Reshaping a minibinder against an Acinetobacter Imm40 family immunity protein

The target is an Imm40 family immunity protein from Acinetobacter, possibly a single domain of the full protein.

Target sequence: MEINSTYSEFIKDKGVSLSLINPGSNEFALYFDDAMSALELLKIEKAIILGGDVLVDKNDELMYTYQQWGGEYAYLNWYFECNNNDLTQCYLESYNWTKEKLNEIKRIIDQFKAISLIVFVVKSS

The binding site combines several strands with neighboring loops and helical turns, and its surface mixes aromatic, aliphatic and charged side chains. The binder is a 65-residue minibinder with three helices, two of which face this site.

Starting binder sequence: NLLEEFYRFARIRIEARKSGGATEEEVREFIYNMIRRYAHEYLSEEELEILRELVDEAIEEIMNQ

Predicted starting complex, target first:
């Protein structure tokens, strides 16, 4: 068992605040390996992940993939809609969908040899 | 298409901010600024008008749940 970290504590500790590029944002971007850890915290907390974004770090400047590489890379962002009217099951569906998307993103980002960051958009409980 | 991607980008944040207790005015201000900052370069004026209408509808829909 790892450190007793909530998702909120983890992203504040490990993440890069997005408030400078998105004024008013309370979001944090996580380097990919940290994002994989945060995903497991979200599962433990039974959080519903609504979607997320992919950014790249180039010379200490964070840019969304579509800004860096062109609009066709907007598809790397992902979105989740629960197919189950029983909301108590939506967190697991969102976890599985998100894990699948992160695996796909990793393969693409590795081909570009990019340093990638992930933003999760999470529904508050 | 990019219009749909920016719409979904906005929609999930409307939902997240409502669930976190944001008011409609706080949500509207954040979302409109986000669209202005990121969507303007990629969408035509016609597409931006459509995006604004879709976002307005989503804000009204989600914030009145």
């Amino acid at each position: 068992m790892e450190i007793n970290s909530t998702y909120s504590e983890f992203i504040k500790d490990k993440g890069v605040s997005l408030s400078l590029i998105n004024p008013g944002s309370n979001e944090f971007a996580l380097y990919f390996d940290d994002a994989m850890s945060a995903l497991e915290l979200l599962k433990i907390e039974k959080a519903i992940i609504l979607g997320g974004d992919v950014l790249v770090d180039k010379n200490d400047e964070l840019m969304y993939t579509y800004q860096q590489w062109g609009g066709e890379y907007a598809y790397l962002n992902w979105y989740f809609e629960c197919n189950n009217n029983d909301l108590t099951q939506c967190y697991l569906e969102s976890y599985n969908w998100t894990k699948e998307k992160l695996n796909e993103i990793k393969r693409i980002i590795d081909q570009f040899k990019a340093i990638s960051l992930i933003v999760f958009v999470v529904k508050s409980s | 298409n990019l219009l749909e991607e920016f719409y979904r980008f906005a929609r999930i944040r409307i939902e997240a901010r409502k669930s976190g207790g944001a008011t409609e005015e706080e949500v509207r201000e954040f979302i409109y600024n986000m669209i202005r900052r990121y969507a303007h370069e990629y969408l035509s004026e016609e597409e931006l008008e459509i995006l604004r209408e879709l976002v307005d509808e989503a804000i009204e829909e989600i914030m009145n749940q």

Every structure and outcome here is a computational prediction, and none comes from an assay. Each mutant is built on the best design so far, the current lead, and compared with it. Swaps always refer to binder residues.

1. Arg8Trp + Arg13Leu is predicted to destabilize the complex severely. In the starting design, the binder's Arg8 rests on the target's Tyr79, while Arg13 forms salt bridges with the target's Glu27 and Asp53 and lies against Val121. The mutant cannot be placed reliably, so its contacts are unknown. Leucine cannot pair with those acids, which is a plausible cause, though the bulky tryptophan may contribute.

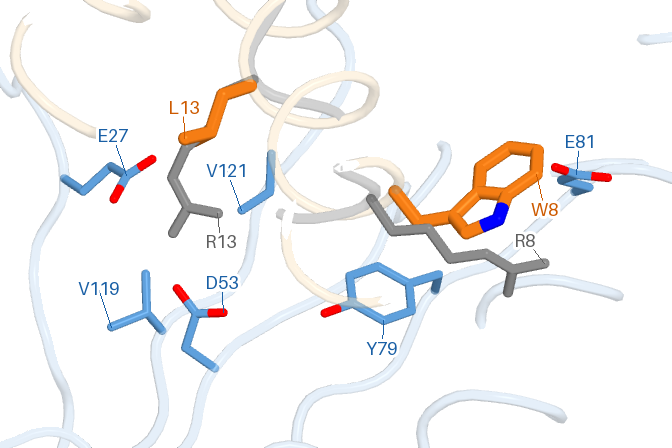
Arg13Leu and Arg8Trp overlaid on the earlier pose near the target's Glu27, Asp53, Tyr79 and Val121, with old side chains in gray, new ones in orange and target residues in blue. Throughout, dashed lines are the polar contacts of just the one model drawn; the text goes by what most predictions agree on, which may be fewer bonds.

2. Ser19Asp + Tyr38Asn is favored by the calculation. At the end of the binder's first helix, Asp19 keeps serine's contact with the target's Lys123 and its hydrogen bond to the Ser124 backbone, and adds a bond to the Ser124 side chain. On the second helix, Asn38 gives up tyrosine's packing and its bond to the target's Ile21 backbone, but hydrogen bonds to both Asn22 and Gln67. Small polar groups seem to suit these polar partners, although either swap could account for the gain. This mutant becomes the current lead.

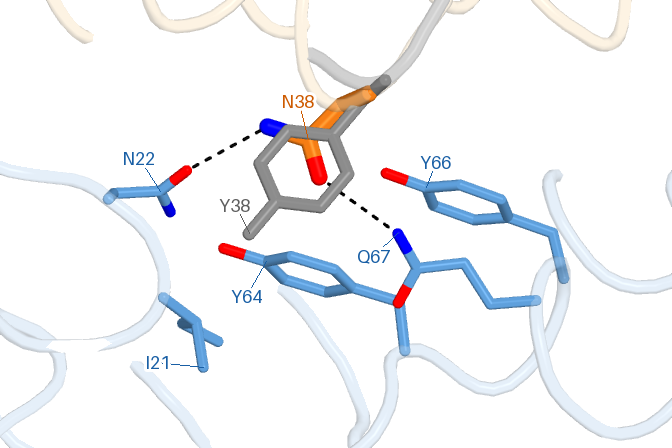
Tyr38Asn beside the target's Ile21, Asn22, Tyr64 and Gln67.

3. With Asn1Asp + Arg13Tyr, predicted binding is much weaker, and no dependable bound arrangement emerges. The binder's Asn1 has no lasting contact with the target in the current lead. Suspicion therefore falls on position 13, where a neutral ring replaces the positive charge facing the target's Glu27 and Asp53.

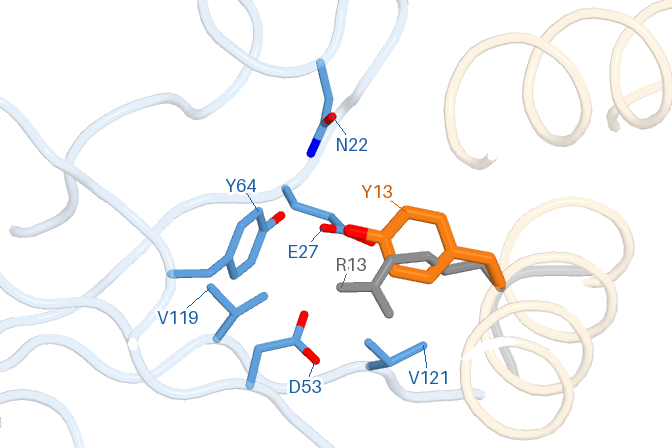
Arg13Tyr overlaid on the earlier pose near the target's Glu27, Asp53 and Val121.

4. Asn1Ser + Phe9Met leaves the modelled interaction about as strong as before. Binder position 1 stays clear of the target. On the first helix, Phe9 lies against the target's Asp53 and Tyr64, whereas the flexible methionine turns to Tyr66. The binder's Arg37 also loses its hydrogen bond to the target's Ile21 backbone. One packing arrangement appears to stand in for another, and the current lead stays.

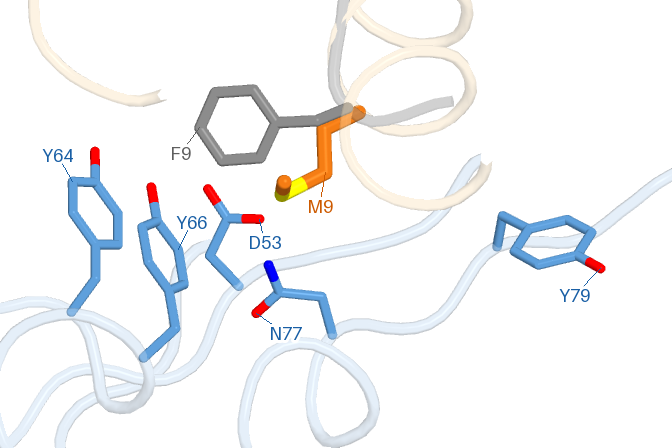
Phe9Met among the target's Asp53, Tyr64 and Tyr66.

5. For Glu5His + Ile50Glu, the predicted effect is neutral. Like the glutamate before it, the binder's His5 touches the target's Ala74 and hydrogen bonds to Tyr79, and its ring also reaches Asn77. Binder position 50, on the third helix, makes no steady contact in either form. The extra packing brings no evident benefit here, and neither swap is kept.

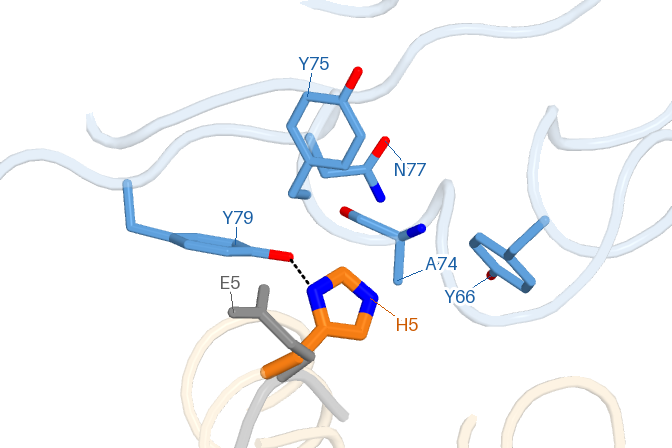
Glu5His next to the target's Ala74, Asn77 and Tyr79.

6. The calculation strongly disfavors Arg13Met + Arg37Tyr. In the current lead, the binder's Arg37 hydrogen bonds to the target's Ile21 backbone and leans on Pro23. The mutant's position is too uncertain to show what replaces those contacts. Methionine has much of arginine's length but no charge, so reach alone may be insufficient at position 13, though the change at 37 could also be costly.

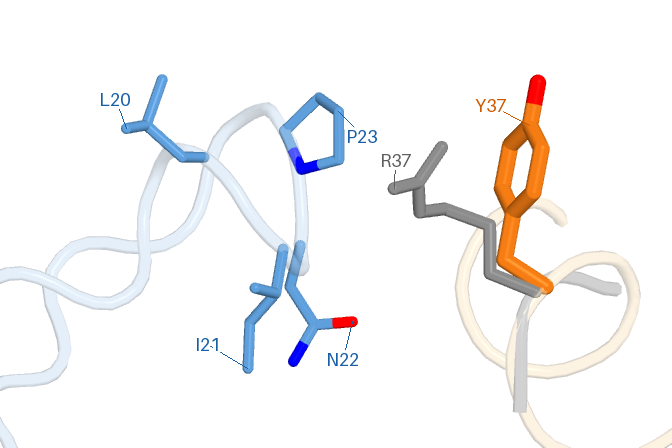
Arg37Tyr overlaid on the earlier pose by the target's Ile21, Asn22 and Pro23.

7. Phe6Leu + Ile12Leu makes the modelled interaction far weaker. Both first-helix positions keep their partners: Leu6 meets the target's Tyr66, and Leu12 meets Leu50, Gly51, Tyr79 and Val121. Elsewhere, the binder's Arg13 slips off the target's Val121 and its Glu15 off Leu50, while new contacts include a salt bridge from the binder's Asp19 to the target's Lys123. These shifts do not readily explain so large a loss. The exact shape of the aromatic ring or the branched isoleucine may matter.

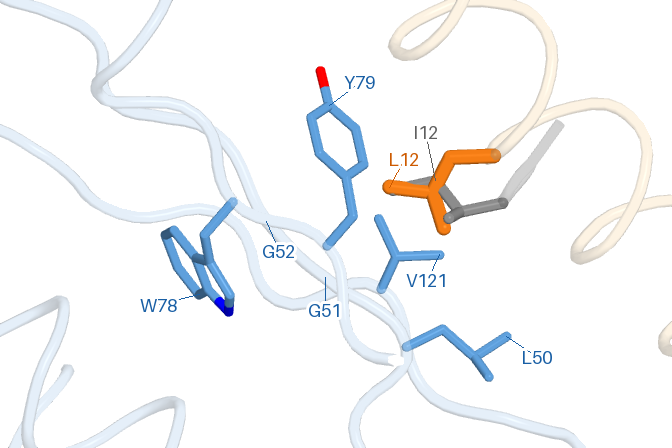
Ile12Leu against the target's Leu50, Gly51, Tyr79 and Val121.

8. The predicted effect of Phe9Met + Glu15Tyr is negative. The binder's Met9 again trades the target's Asp53 and Tyr64 for Tyr66. Further along the helix, Glu15 packs against the target's Leu50, but tyrosine only grazes it, and the binder's Asp19 loses its bond to the target's Ser124 side chain. Since Met9 is tolerated in mutant 4, the tyrosine is the likelier liability.

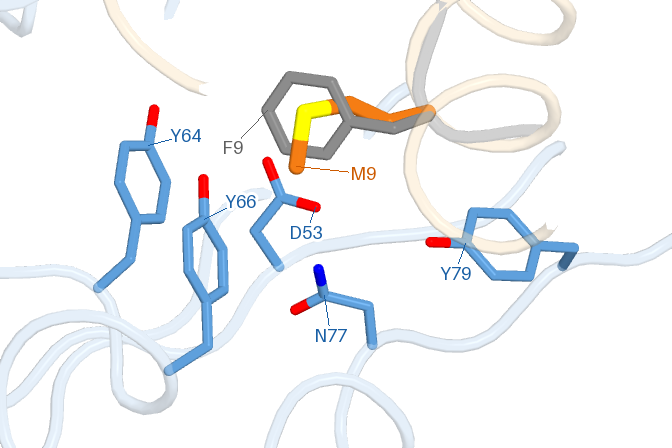
Phe9Met with the target's Asp53, Tyr64 and Tyr66 nearby.

9. Phe9Tyr + Glu15Arg is predicted to destabilize the complex greatly, leaving no trustworthy model of the contacts. Tyrosine adds a hydroxyl to a ring already lying against the target's Asp53 and Tyr64, where room may be limited. Arginine reverses the charge at binder position 15, near the target's positive Lys123. Crowding and repulsion are both possible causes.

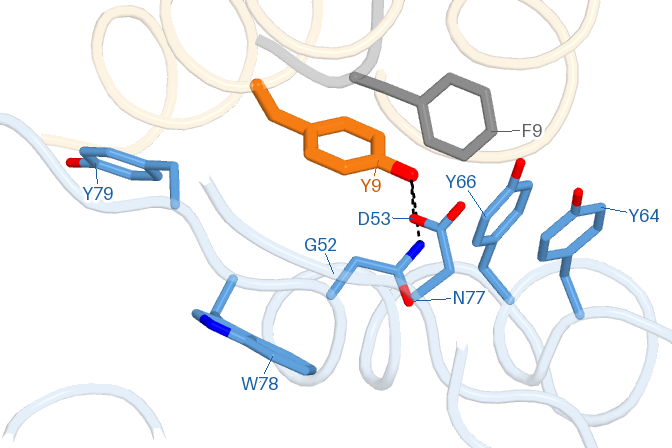
Phe9Tyr near the target's Asp53, Tyr64 and Tyr66.

10. Glu5His + Phe9Met is predicted to stabilize the complex. The binder's His5 gives up the old bond to the target's Tyr79, hydrogen bonds to the backbone of Ala74 and Asn77, and packs against Ala74 and Tyr75. Met9 now settles on the target's Asn77, Trp78 and Tyr79, an aromatic-rich stretch well suited to a pliable, sulfur-containing side chain. The binder's Leu2 picks up the target's Tyr75 and the Asn38 backbone bonds to the target's Tyr66, while the binder's Glu15 eases away from the target's Leu50. Neither swap brings a gain with its earlier partners, so they may cooperate to reseat the first helix. Both join the current lead.

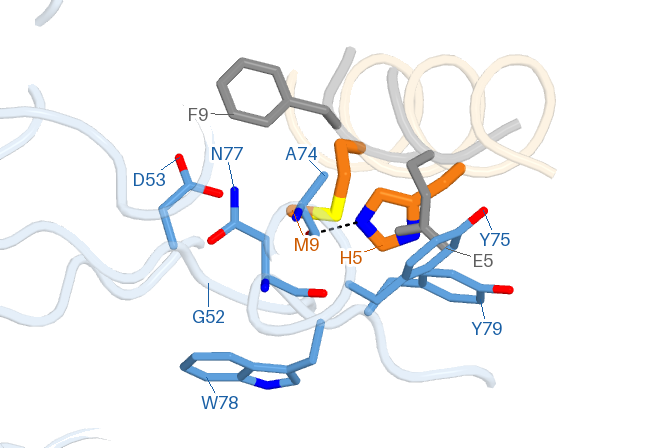
Phe9Met and Glu5His alongside the target's Ala74, Tyr75, Asn77, Trp78 and Tyr79.

11. Predicted binding is weaker with Arg8Phe + Met9Asn. In the current lead, the binder's Arg8 both rests on the target's Tyr79 and forms a salt bridge with Glu81, and phenylalanine preserves only the packing. Asn9 hydrogen bonds to the target's Asp53 but abandons the stretch from Asn77 to Tyr79. The binder's Asn38 also loses its backbone bond to the target's Tyr66. The new polar contact apparently cannot repay these losses.

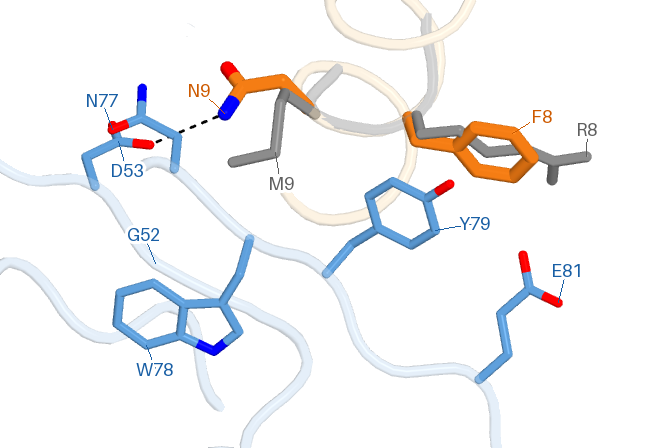
Met9Asn and Arg8Phe near the target's Asp53, Trp78, Tyr79 and Glu81.

12. Arg13Tyr + Asp19Ala is heavily disfavored by the calculation. The binder's Tyr13 touches the target's Glu27, Asp53 and Val121 and hydrogen bonds to Asp53, but the salt bridges at this position are gone. Ala19 holds the target's Ser124 only through its own backbone. The binder's Phe6 and Asn38 both lose contacts with the target's Tyr66, and a new salt bridge from the binder's Arg17 to the target's Glu27 does not make up the difference. Filling the space at 13 seems a poor substitute for matching the charge, though the alanine may share the blame.

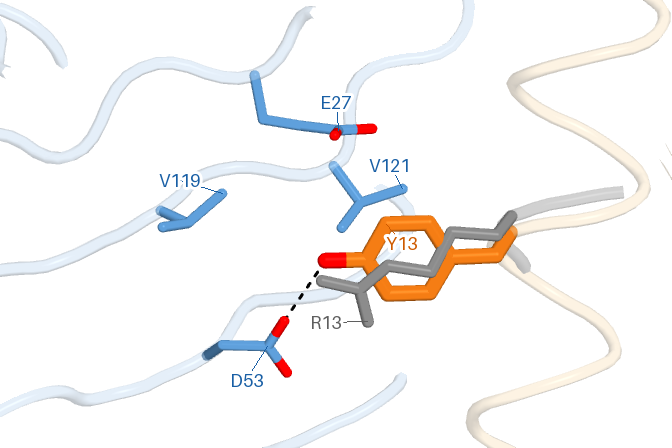
Arg13Tyr facing the target's Glu27, Asp53 and Val121.

13. Arg8Lys + Asn64Ala has essentially no predicted effect. Lysine does what arginine does, laying its hydrocarbon stem on the target's Tyr79 and pairing its charged tip with Glu81. Binder position 64, late in the third helix, stays out of the interface. The current lead is unchanged.

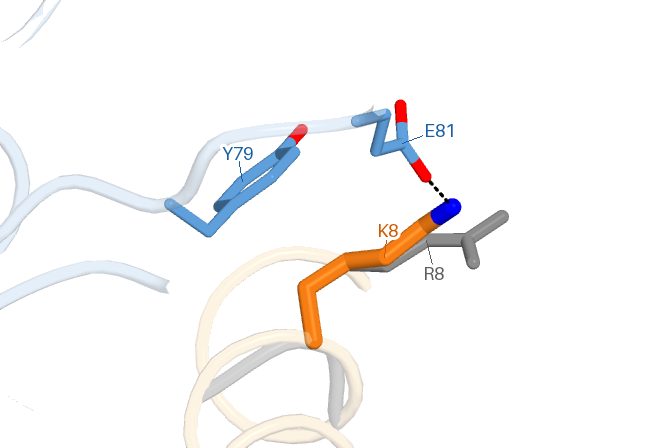
Arg8Lys with the target's Tyr79 and Glu81.

14. The modelled interaction gets weaker with Asn1Tyr + Ile12Met. Binder position 1 now bonds to the target's Tyr75 through its backbone, and tyrosine preserves that bond. Met12 keeps isoleucine's contacts with the target's Leu50, Gly51 and Val121 and extends to Gly52 and Tyr79, while the binder's His5 loses its bond to the target's Asn77 backbone. Touching more residues need not mean fitting better. Together with mutant 7, this suggests that the patch prefers isoleucine's shape.

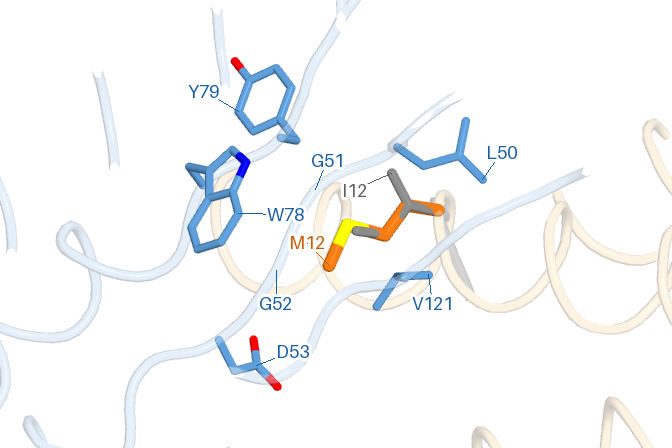
Ile12Met over the target's Leu50, Gly51, Gly52, Tyr79 and Val121.

15. Arg8Lys + Tyr42Phe is neither favored nor disfavored by the calculation. Lys8 keeps the same target partners as arginine. On the binder's second helix, removing the Tyr42 hydroxyl costs a hydrogen bond to the target's Tyr66 backbone, but the ring stays against Tyr66 and Gly71 and also meets Gln67. The ring appears to matter more than the hydroxyl. Neither swap is adopted.

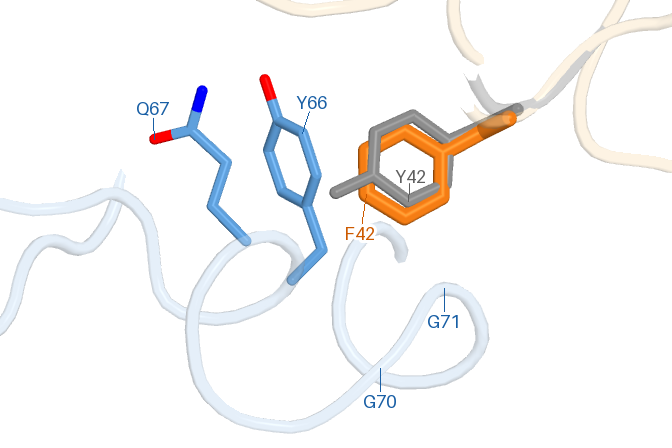
Tyr42Phe beside the target's Tyr66, Gln67 and Gly71.

16. Predicted binding is about the same for Arg8Lys + Glu15Ile. Lysine again covers the target's Tyr79 and Glu81. The binder's Glu15 only brushes the target's Leu50 and Lys123 in the current lead, whereas isoleucine packs properly against Leu50, and the binder's Asp19 gains a salt bridge with Lys123. These additions yield no net gain, so the current lead stands, but an acid is evidently not required at 15.

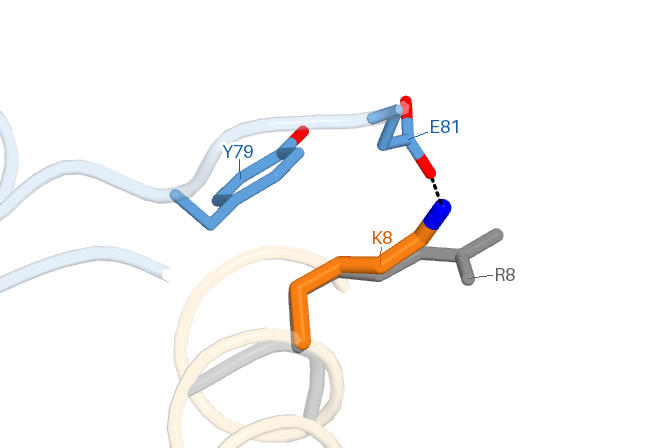
Arg8Lys near the target's Tyr79 and Glu81.

17. Arg8Lys + Glu49Asp is predicted to leave the stability of the complex much as it is. Lys8 retains its packing and salt bridge, and binder position 49, on the third helix, has no regular contact with the target. The binder's Arg37 lets go of the target's Ile21 backbone at no apparent cost, as in mutant 4. The swaps are not carried forward.

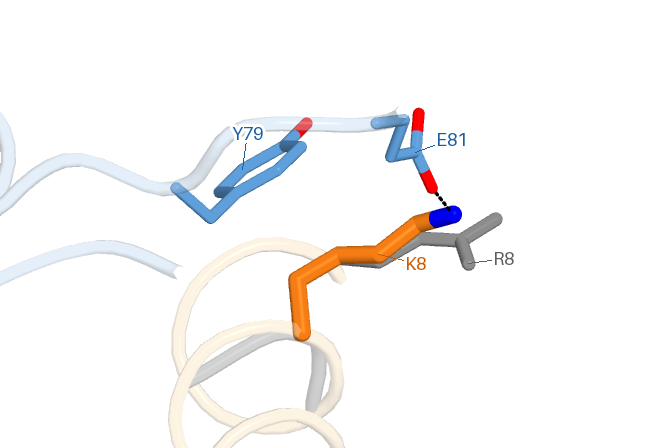
Arg8Lys beside the target's Tyr79 and Glu81.

18. With Gly20Asp + Tyr42Phe, the modelled interaction holds roughly steady. Asp20, at the end of the binder's first helix, hydrogen bonds to the target's Asn26, where glycine makes no stable contact. Phe42 again trades the hydroxyl's bond for packing on the target's Gln67. The binder's Arg17, Met34 and Asn38 also gain contacts with the target's Asn26, Asn22 and Gln67, respectively. Why these bring no improvement is unclear, and the current lead remains.

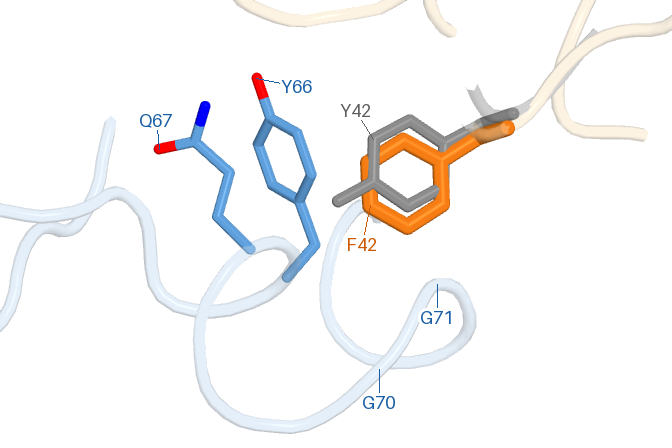
Tyr42Phe against the target's Tyr66, Gln67 and Gly71.

19. Asn1Ser + Arg8Lys makes no appreciable difference to predicted binding. Serine keeps the bond to the target's Tyr75, as expected for a contact made through the binder's backbone, and lysine keeps Tyr79 and Glu81. The binder's Arg37 once more loses its bond to the target's Ile21 without an evident penalty. Neither swap is retained.

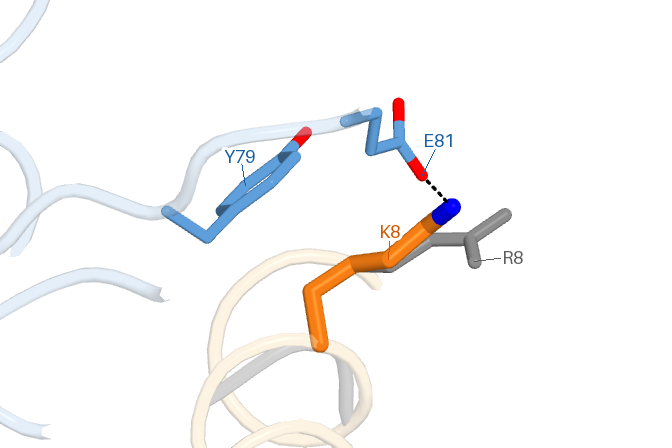
Arg8Lys next to the target's Tyr79 and Glu81.

The best design overall is mutant 10, which differs from the start by Glu5His + Phe9Met + Ser19Asp + Tyr38Asn. Its predicted binding is much stronger than that of the starting design, and its interface is modelled with confidence.

Final binder sequence: NLLEHFYRMARIRIEARKDGGATEEEVREFIYNMIRRNAHEYLSEEELEILRELVDEAIEEIMNQ

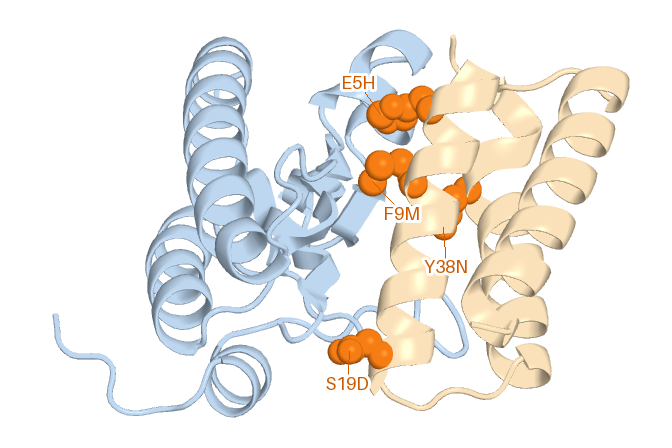
The whole final complex, with the target in pale blue, the binder in pale orange and the side chains that differ from the start as orange spheres.

So what does this target want? Because the swaps come in pairs, the preferences at single positions are inferences. The predictions most consistently favor arginine at binder position 13, facing the target's Glu27 and Asp53: every mutant that replaces it fares far worse. They also favor a long, positive side chain at 8, either arginine or lysine, spanning the target's Tyr79 and Glu81. Isoleucine is preferred at 12, over the target's Leu50, Gly51 and Val121, and phenylalanine is the safer choice at 6, against the target's Tyr66. Histidine at 5 and methionine at 9 are favored together, engaging the target from Ala74 to Tyr79.

Around this core, the predictions favor the pairing of small hydrogen-bonding side chains at 19 and 38: aspartate by the target's Lys123 and Ser124, and asparagine by its Asn22. Binder position 42 accepts either tyrosine or phenylalanine against the target's Tyr66 and Gly71, and position 15 accepts glutamate or isoleucine. The swaps tried on the third helix make little difference.

The calculations argue against neutral replacements at 13, aromatic rings at 8, leucine or methionine at 12, tyrosine or asparagine at 9, and tyrosine or arginine at 15. Above all, they favor matching this target's charges and the shape of its packing surfaces over simply adding contacts.